Side-chain substitutions in a minibinder against an EF-hand domain-containing protein

The site considered here posed a mixed chemical problem: a binder had to cover a broad, mostly helical surface of aromatic, aliphatic and methionine side chains while accommodating the charged and polar groups among them. The target was an EF-hand domain-containing protein from Protostomia, possibly a single domain of it, and the binder was a 68-residue miniprotein. All structures and binding outcomes below were predictions, unsupported by any experimental measurement.

Target sequence: MGQIYEKVHIGDNDIDDLEMQVVRYKPEGLDTLCKNTKFTRKELQIMYRGFKQECPTGIVNEETFKEIYAQFFPQGDASAYAHYVFNTFDHDHNGSISFEEFVMGLSVLSRGTFQERLQWAFSLYDVNGDGVITKDEMLDIVSAIYEMMGRYTEPSIDDTTAREHVERVFQKMDVNQDGVISVEEFMDTCRKDENITKGMSIFDTVL

Starting binder sequence: QTYEEREEELLKELPRFRRVLYVAVKDFLMKYGLMTEDEIADLTEKQVKKAIRLFFIANSQFVFPIHS

Computed backbone of the complex, before any changes:
């Protein structure tokens, strides 16, 4: 009369463990990103959903990064600048940016402190990653910025103007005159230079 | 309608990649006085594209201020 059911128990823990395994690849990664970025968990979930739809493979390559910049600079050529920025996001230097790398880079650019953004700018200039900035590296970046911004009103002066400006800035930053700019020289000069401190307000007043 | 409700409606309308960039840049725009919170909540898709462009310009100007 009494039935003792010995049921094969698929407990809530087993279902939770299975969900945790699938969710562990994603929500535990989001917890790590919350720790390593200045985005909230809610913001990261919104960003991840959009990222997956744009990049089903889960990666951004350099060509996609160039296409992102090109959408916003149709009157210039942002491909060189996008290349340099891509390299600052591609920490593994494997030619691909993961979601983690993408949001870590955006966190610095959008929400970084002054010092964090300066460190990023140094990494941008230090094209070969040897810990110093050469004049040629600085000129490459500055030329890429000029190309992205599009036409100058004086087409005969664009390369010469960039070189002259880089020469002046490089001499200011190369304090010990050893022909390169160290991290310390870059950071110290940028902290002391009133124009760099005011740079955002000067360039944004037109808008 | 609250700021959060207007923001959620905007997020639904954005192209997916611009949605990612919008989340990243909105506090930047308020921080530098470019837009108020109410102005951001009322942005159209075209205005979000302009805001992202301003974000990229501002970052490039931080790298190298073009003034002499």
């Amino acid at each position: 009369m009494g039935q003792i059911y010995e049921k094969v128990h698929i407990g809530d823990n087993d279902i939770d463990d299975l969900e945790m395994q699938v969710v562990r690849y994603k929500p535990e990664g989001l917890d790590t990103l919350c720790k390593n970025t200045k985005f909230t968990r809610k913001e990261l979930q919104i960003m991840y959903r959009g990222f997956k739809q744009e990049c089903p493979t889960g990666i951004v390559n350099e060509e996609t990064f160039k296409e992102i910049y090109a959408q916003f600079f149709p009157q210039g050529d942002a491909s060189a600048y996008a290349h340099y920025v891509f390299n600052t996001f591609d920490h593994d230097h494997n030619g691909s940016i993961s979601f983690e790398e993408f949001v870590m880079g955006l966190s610095v650019l959008s929400r970084g402190t002054f010092q964090e953004r300066l460190q990023w700018a140094f990494s941008l200039y230090d094209v070969n990653g040897d810990g110093v900035i050469t004049k040629d590296e600085m000129l490459d970046i500055v030329s890429a910025i000029y190309e992205m911004m599009g036409r100058y009103t004086e087409p005969s002066i664009d390369d010469t103007t960039a070189r002259e400006h880089v020469e002046r800035v490089f001499q200011k930053m190369d304090v010990n005159q050893d022909g390169v700019i160290s991290v310390e020289e870059f950071m110290d000069t940028c902290r002391k230079d009133e124009n760099i401190t005011k740079g955002m307000s000067i360039f944004d007043t037109v808008l | 309608q609250t700021y959060e409700e207007r923001e959620e409606e905007l997020l639904k309308e954005l192209p997916r990649f611009r949605r990612v960039l919008y989340v990243a840049v909105k506090d930047f725009l308020m921080k530098y006085g470019l837009m108020t919170e109410d102005e951001i909540a009322d942005l159209t898709e075209k205005q979000v594209k302009k805001a992202i462009r301003l974000f990229f310009i501002a970052n490039s100007q931080f790298v190298f201020p073009i003034h002499s």

The starting binder met the target through its second and fourth helices and its C-terminal tail. Each mutant was made from, and compared with, the best design up to that point, called the parent.

Gln61Val, in the binder's fourth helix, was predicted to bind far more weakly. The glutamine had rested against target Phe203, whereas the valine only grazed target Ala121, and the binder shifted. Its second helix gained a hydrogen bond to target Gln53 but lost backbone hydrogen bonds with target Ser110 and Arg111. A short, β-branched side chain probably lacked the reach needed here and suited the helix less well.

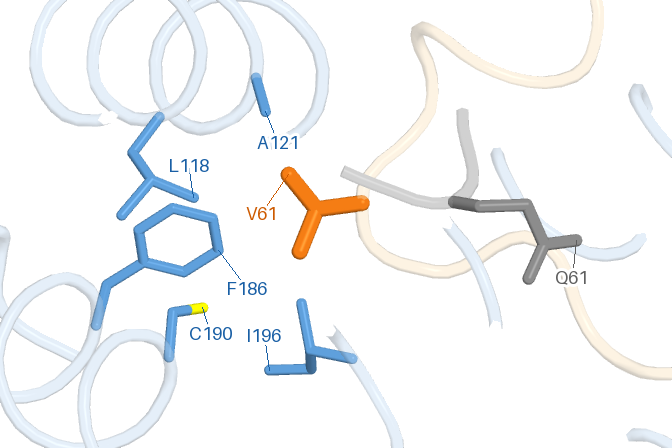
Gln61Val near target Leu118, Ala121 and Ile196, with the old binder laid onto the new pose, the old side chain in gray, the new one in orange and target residues in blue. Throughout, dashed lines are the polar contacts of just the one model drawn; some don't hold up in repeat predictions, and the text doesn't count them.

The double mutant Ala58Val/Asn59Tyr came out far behind in the prediction. In the parent, these fourth-helix residues had touched target Met200 and Leu109, respectively. The mutant could not be placed reliably on the target, so its contacts were unknown. Larger side chains may have crowded a close-fitting stretch of helix, but neither substitution was tested alone.

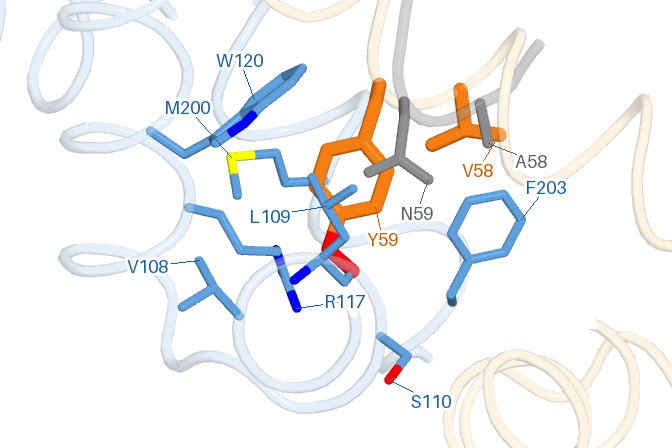
Ala58Val and Asn59Tyr with target Leu109, Trp120, Met200 and Phe203.

Val23Gly, in the second helix, was predicted to be strongly deleterious. The valine had lain against target Glu43, Ile46 and Met47, with a backbone hydrogen bond to target Arg111, and the glycine mutant gave no trustworthy binding geometry. Glycine offers no side chain to bury and makes a helix more flexible, and either effect could have contributed.

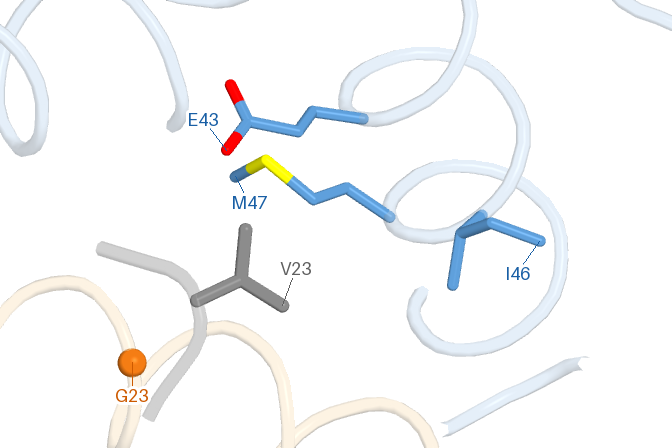
Val23Gly with target Glu43, Ile46 and Met47.

With Arg53Met, in the fourth helix, predicted binding was weaker. Both side chains lay along target Phe72 and Phe73, but only arginine donated a hydrogen bond to the backbone of Phe72. The second helix also lost contacts, including a hydrogen bond with target Arg111. Methionine apparently reproduced the nonpolar stem of arginine without compensating for its polar tip.

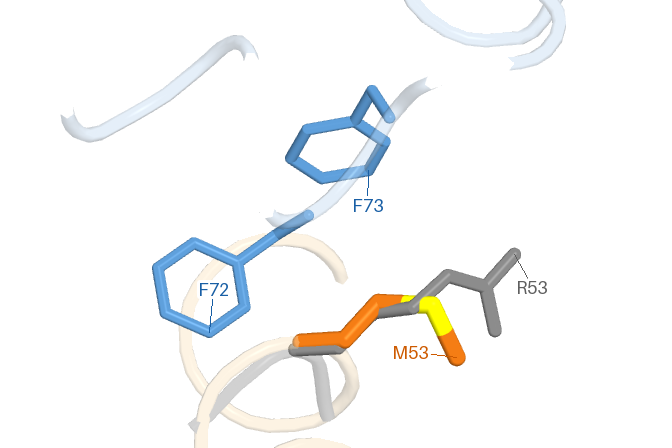
Arg53Met with target Phe72 and Phe73.

Ile52Met, at the neighboring position, was predicted to bind far worse. Methionine still reached target Phe72, as isoleucine had, but the binder moved. Its Leu21 parted from that same ring, and its Val23 lost the backbone hydrogen bond to target Arg111. Hydrophobicity alone seemed insufficient here, and the shape of isoleucine may have helped seat both binder helices.

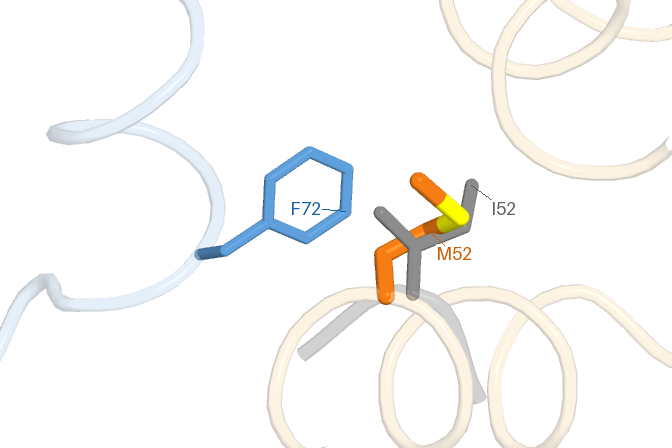
Ile52Met with target Phe72.

Phe17Met and Tyr32Val, made together in the second helix, came out ahead in the prediction, and this mutant became the parent. Binder Met17 kept the phenylalanine's contacts with target Glu54, Ile68 and Phe102, though not its backbone hydrogen bond to Glu54. Binder Val32 touched target Ile202, whereas the tyrosine had met target Met200 and hydrogen-bonded to target Arg117. Less bulky nonpolar side chains may have fitted well enough to offset the lost hydrogen bonds, but the gain could not be assigned to either substitution.

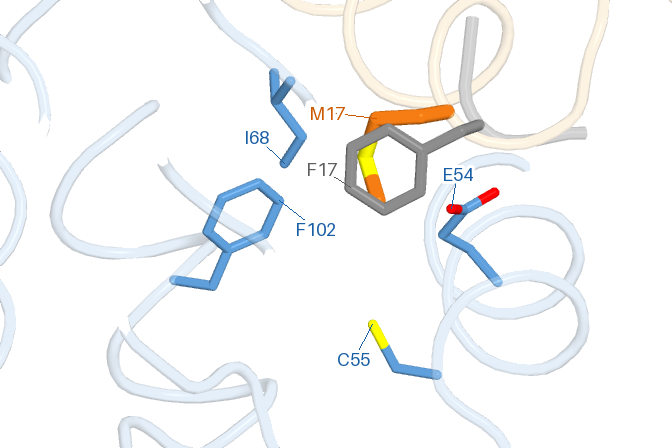
Phe17Met with target Glu54, Cys55, Ile68 and Phe102.

Ser60Met, in the fourth helix, was predicted to bind worse than this parent. The serine had sat between target Tyr81 and Ile145. Methionine kept Ile145, left Tyr81 and extended to target Met148 and Met149, while binder Ile57 lost its own contact with Met149. The longer side chain thus appeared to compete with a neighbor for surface that was already covered.

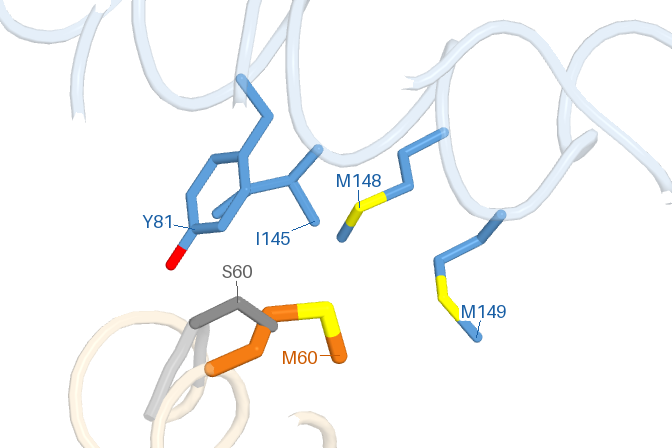
Ser60Met with target Tyr81, Ile145, Met148 and Met149.

Phe64Leu, in the tail, was predicted to be neutral and was not carried forward. In the current parent, the ring lay among target Tyr125, Met138, Val169, Met173 and Phe186, whereas leucine settled against target Val142 and Ile145. Binder Val63 gained contact with target Tyr125, and binder Ile66 formed a backbone hydrogen bond to target His165. The tail seemed able to trade one set of contacts for a comparable one.

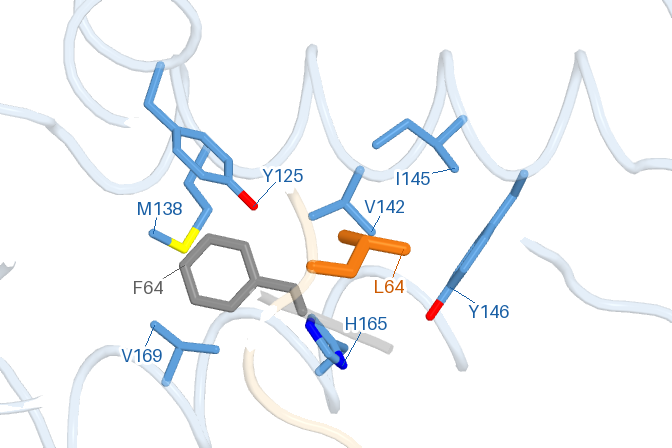
Phe64Leu with target Tyr125, Met138, Val142, Ile145 and Val169.

Phe62Tyr, in the fourth helix, left predicted binding essentially unchanged, so the parent was kept. Both rings touched target Arg117 and Met200. Tyrosine gave up target Ala121, reached target Trp120 and Phe203, and hydrogen-bonded to the backbone of target Leu109. That bond may only have repaid the cost of removing a hydroxyl group from water.

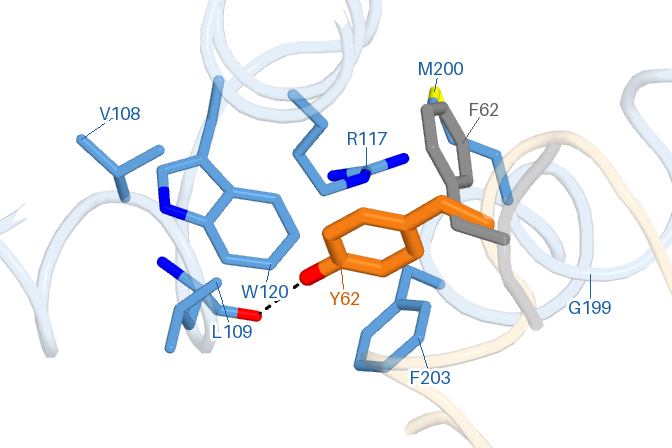
Phe62Tyr with target Leu109, Arg117, Trp120, Met200 and Phe203.

Arg16Pro was predicted to bind more tightly and became the parent. The arginine had contacted target Gln53 and Glu54, and proline retained both while adding target Gly50. Proline is often tolerated near the beginning of a helix, where this residue sat in the binder's second helix. Its compact ring plausibly fitted the space over the target glycine and may also have stiffened the binder backbone.

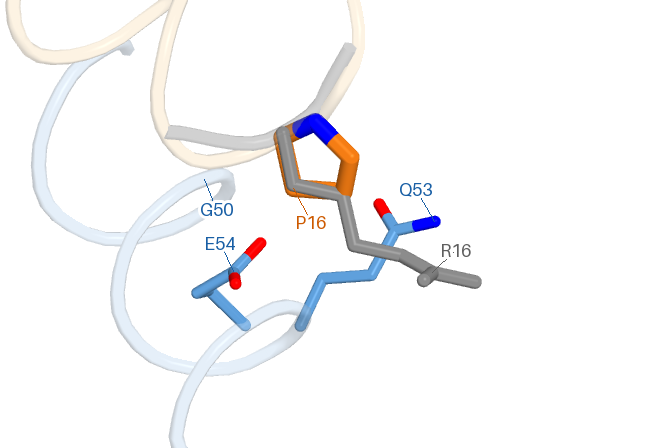
Arg16Pro with target Gly50, Gln53 and Glu54.

Phe56Leu combined with Ile66Met came out level in the prediction, and neither was retained. In the fourth helix, leucine met target Tyr69, Phe72 and Phe73, as phenylalanine had. In the tail, methionine took over the isoleucine's contacts with target Ile145 and Tyr146. The preserved nonpolar contacts were consistent with the unchanged outcome.

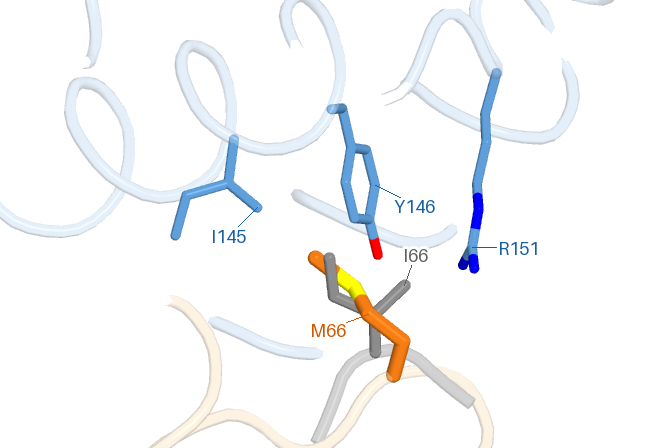
Ile66Met with target Ile145, Tyr146 and Arg151.

Phe56Leu paired with His67Asn was also predicted to be neutral, leaving the parent in place. Leucine again lay against the same aromatic cluster, and neither histidine nor asparagine at tail position 67 held a persistent contact with the target. Taken together, the two mutants suggested that binder position 56 did not require an aromatic ring, although Phe56Leu was never examined alone.

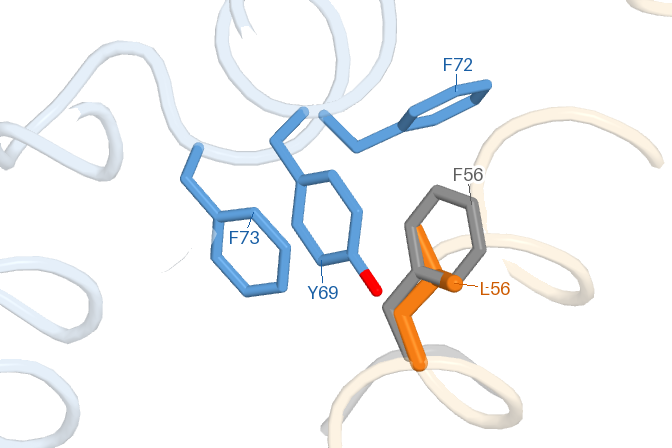
Phe56Leu with target Tyr69, Phe72 and Phe73.

For Leu21Trp together with Phe56Tyr, predicted binding was far weaker. In the second helix, leucine had touched target Phe72 and Leu106, while tryptophan kept Leu106 and exchanged Phe72 for target Ile68 and Phe102. Binder Tyr56 had the same aromatic partners as the phenylalanine. The bulky indole may have crowded the interface, or the hydroxyl may have been unwelcome in nonpolar surroundings, but the contacts did not distinguish these possibilities.

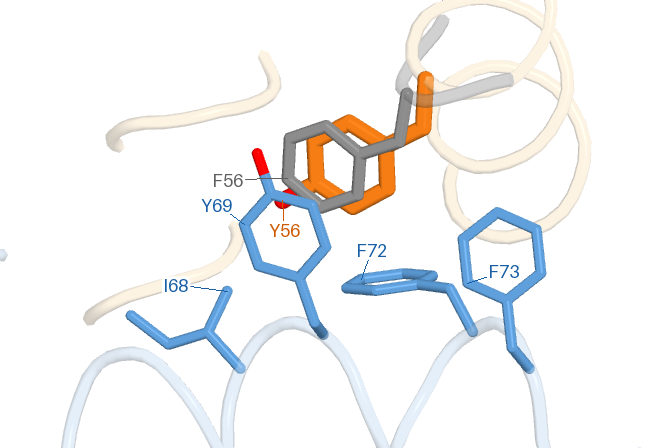
Phe56Tyr with target Ile68, Tyr69, Phe72 and Phe73.

Asp27Ala, in the second helix, was predicted to be beneficial and was carried into the next parent. Both residues touched target Arg111. In the starting design the aspartate had formed a salt bridge with that arginine, close to the like charge of target Glu43, but the bridge was absent from the immediate parent. With alanine, binder Phe28, Lys31 and Leu34 gained contacts with target Ser110, Arg111 and Phe203, respectively, although binder Leu21 lost target Leu106. Replacing an unpaired carboxylate with a small, helix-favoring residue probably let this segment lie closer to the target.

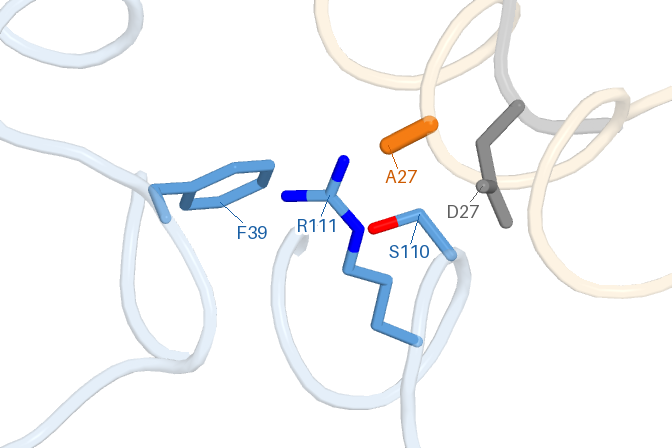
Asp27Ala with target Phe39, Ser110 and Arg111.

Ile52Pro was predicted to bind far more weakly. The parent's isoleucine leaned on target Phe72, and no dependable placement emerged for the mutant. Proline lacks the amide hydrogen needed within a helix and probably distorted the fourth helix. Because the helix-compatible methionine had also fared badly, the particular shape of isoleucine seemed to matter as well.

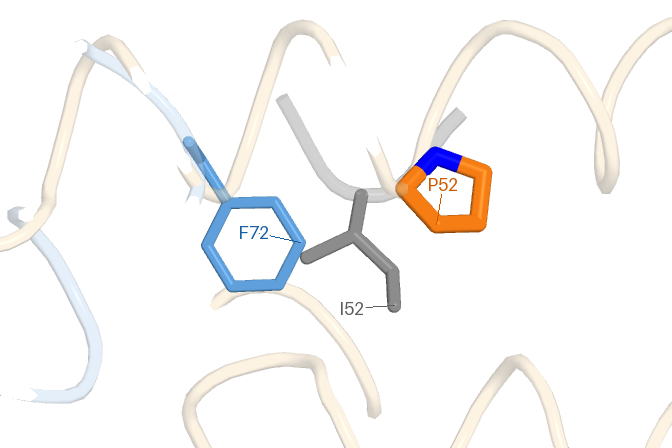
Ile52Pro with target Phe72, the mutant being laid onto the earlier design's pose.

Lys49Met, in the fourth helix, was predicted to bind about as well as the parent and was not adopted. Either side chain touched target Phe72, suggesting that this contact depended on the hydrocarbon portion of lysine more than on its charge. Elsewhere, target Phe203 gained contact with binder Phe62 and lost it with binder Leu34.

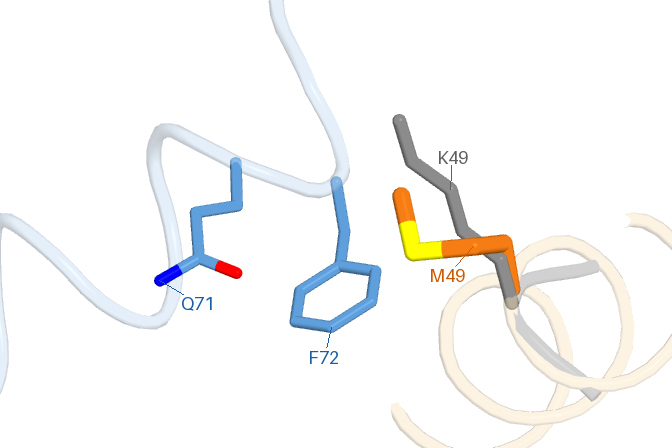
Lys49Met with target Gln71 and Phe72.

The best design of the series was therefore the Asp27Ala mutant, which also carried Arg16Pro, Phe17Met and Tyr32Val. It was predicted to bind far better than the starting design, and its interface was modelled with confidence.

Final binder sequence: QTYEEREEELLKELPPMRRVLYVAVKAFLMKVGLMTEDEIADLTEKQVKKAIRLFFIANSQFVFPIHS

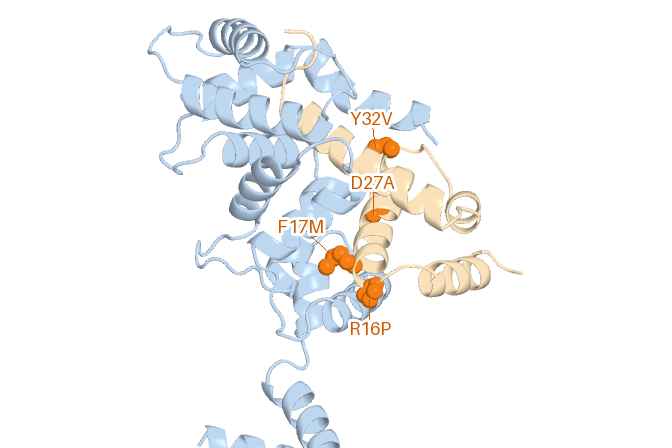
The whole final complex, with the target in pale blue, the binder in pale orange and the side chains that differ from the start as orange spheres.

Overall, the predictions favored a largely nonpolar interface carried by two binder helices. On the second helix, they favored a compact proline at 16 beside target Gly50, an aliphatic side chain at 23 against target Ile46 and Met47, and a small, uncharged residue at 27 beside target Arg111. Binder Met17 and Val32 were favored as a pair, although Val32 no longer touched the target in the final model. On the fourth helix, the preference was for isoleucine at 52 and a hydrogen-bonding arginine at 53, both against target Phe72, followed by a hydrophobic residue at 56, small residues at 58 to 60 and glutamine over valine at 61. Binder Val20, Ala24, Phe55, Ile57 and Val63 also supplied nonpolar contacts but were not varied, and positions 49, 62, 64, 66 and 67 accepted the alternatives tried without predicted gain.

The predictions disfavored glycine at binder position 23, proline or methionine at 52, loss of the polar tip at 53, and added bulk at 60 or in the pairs 58/59 and 21/56. At this site, a side chain's fit appeared to count for more than its size or hydrophobicity alone.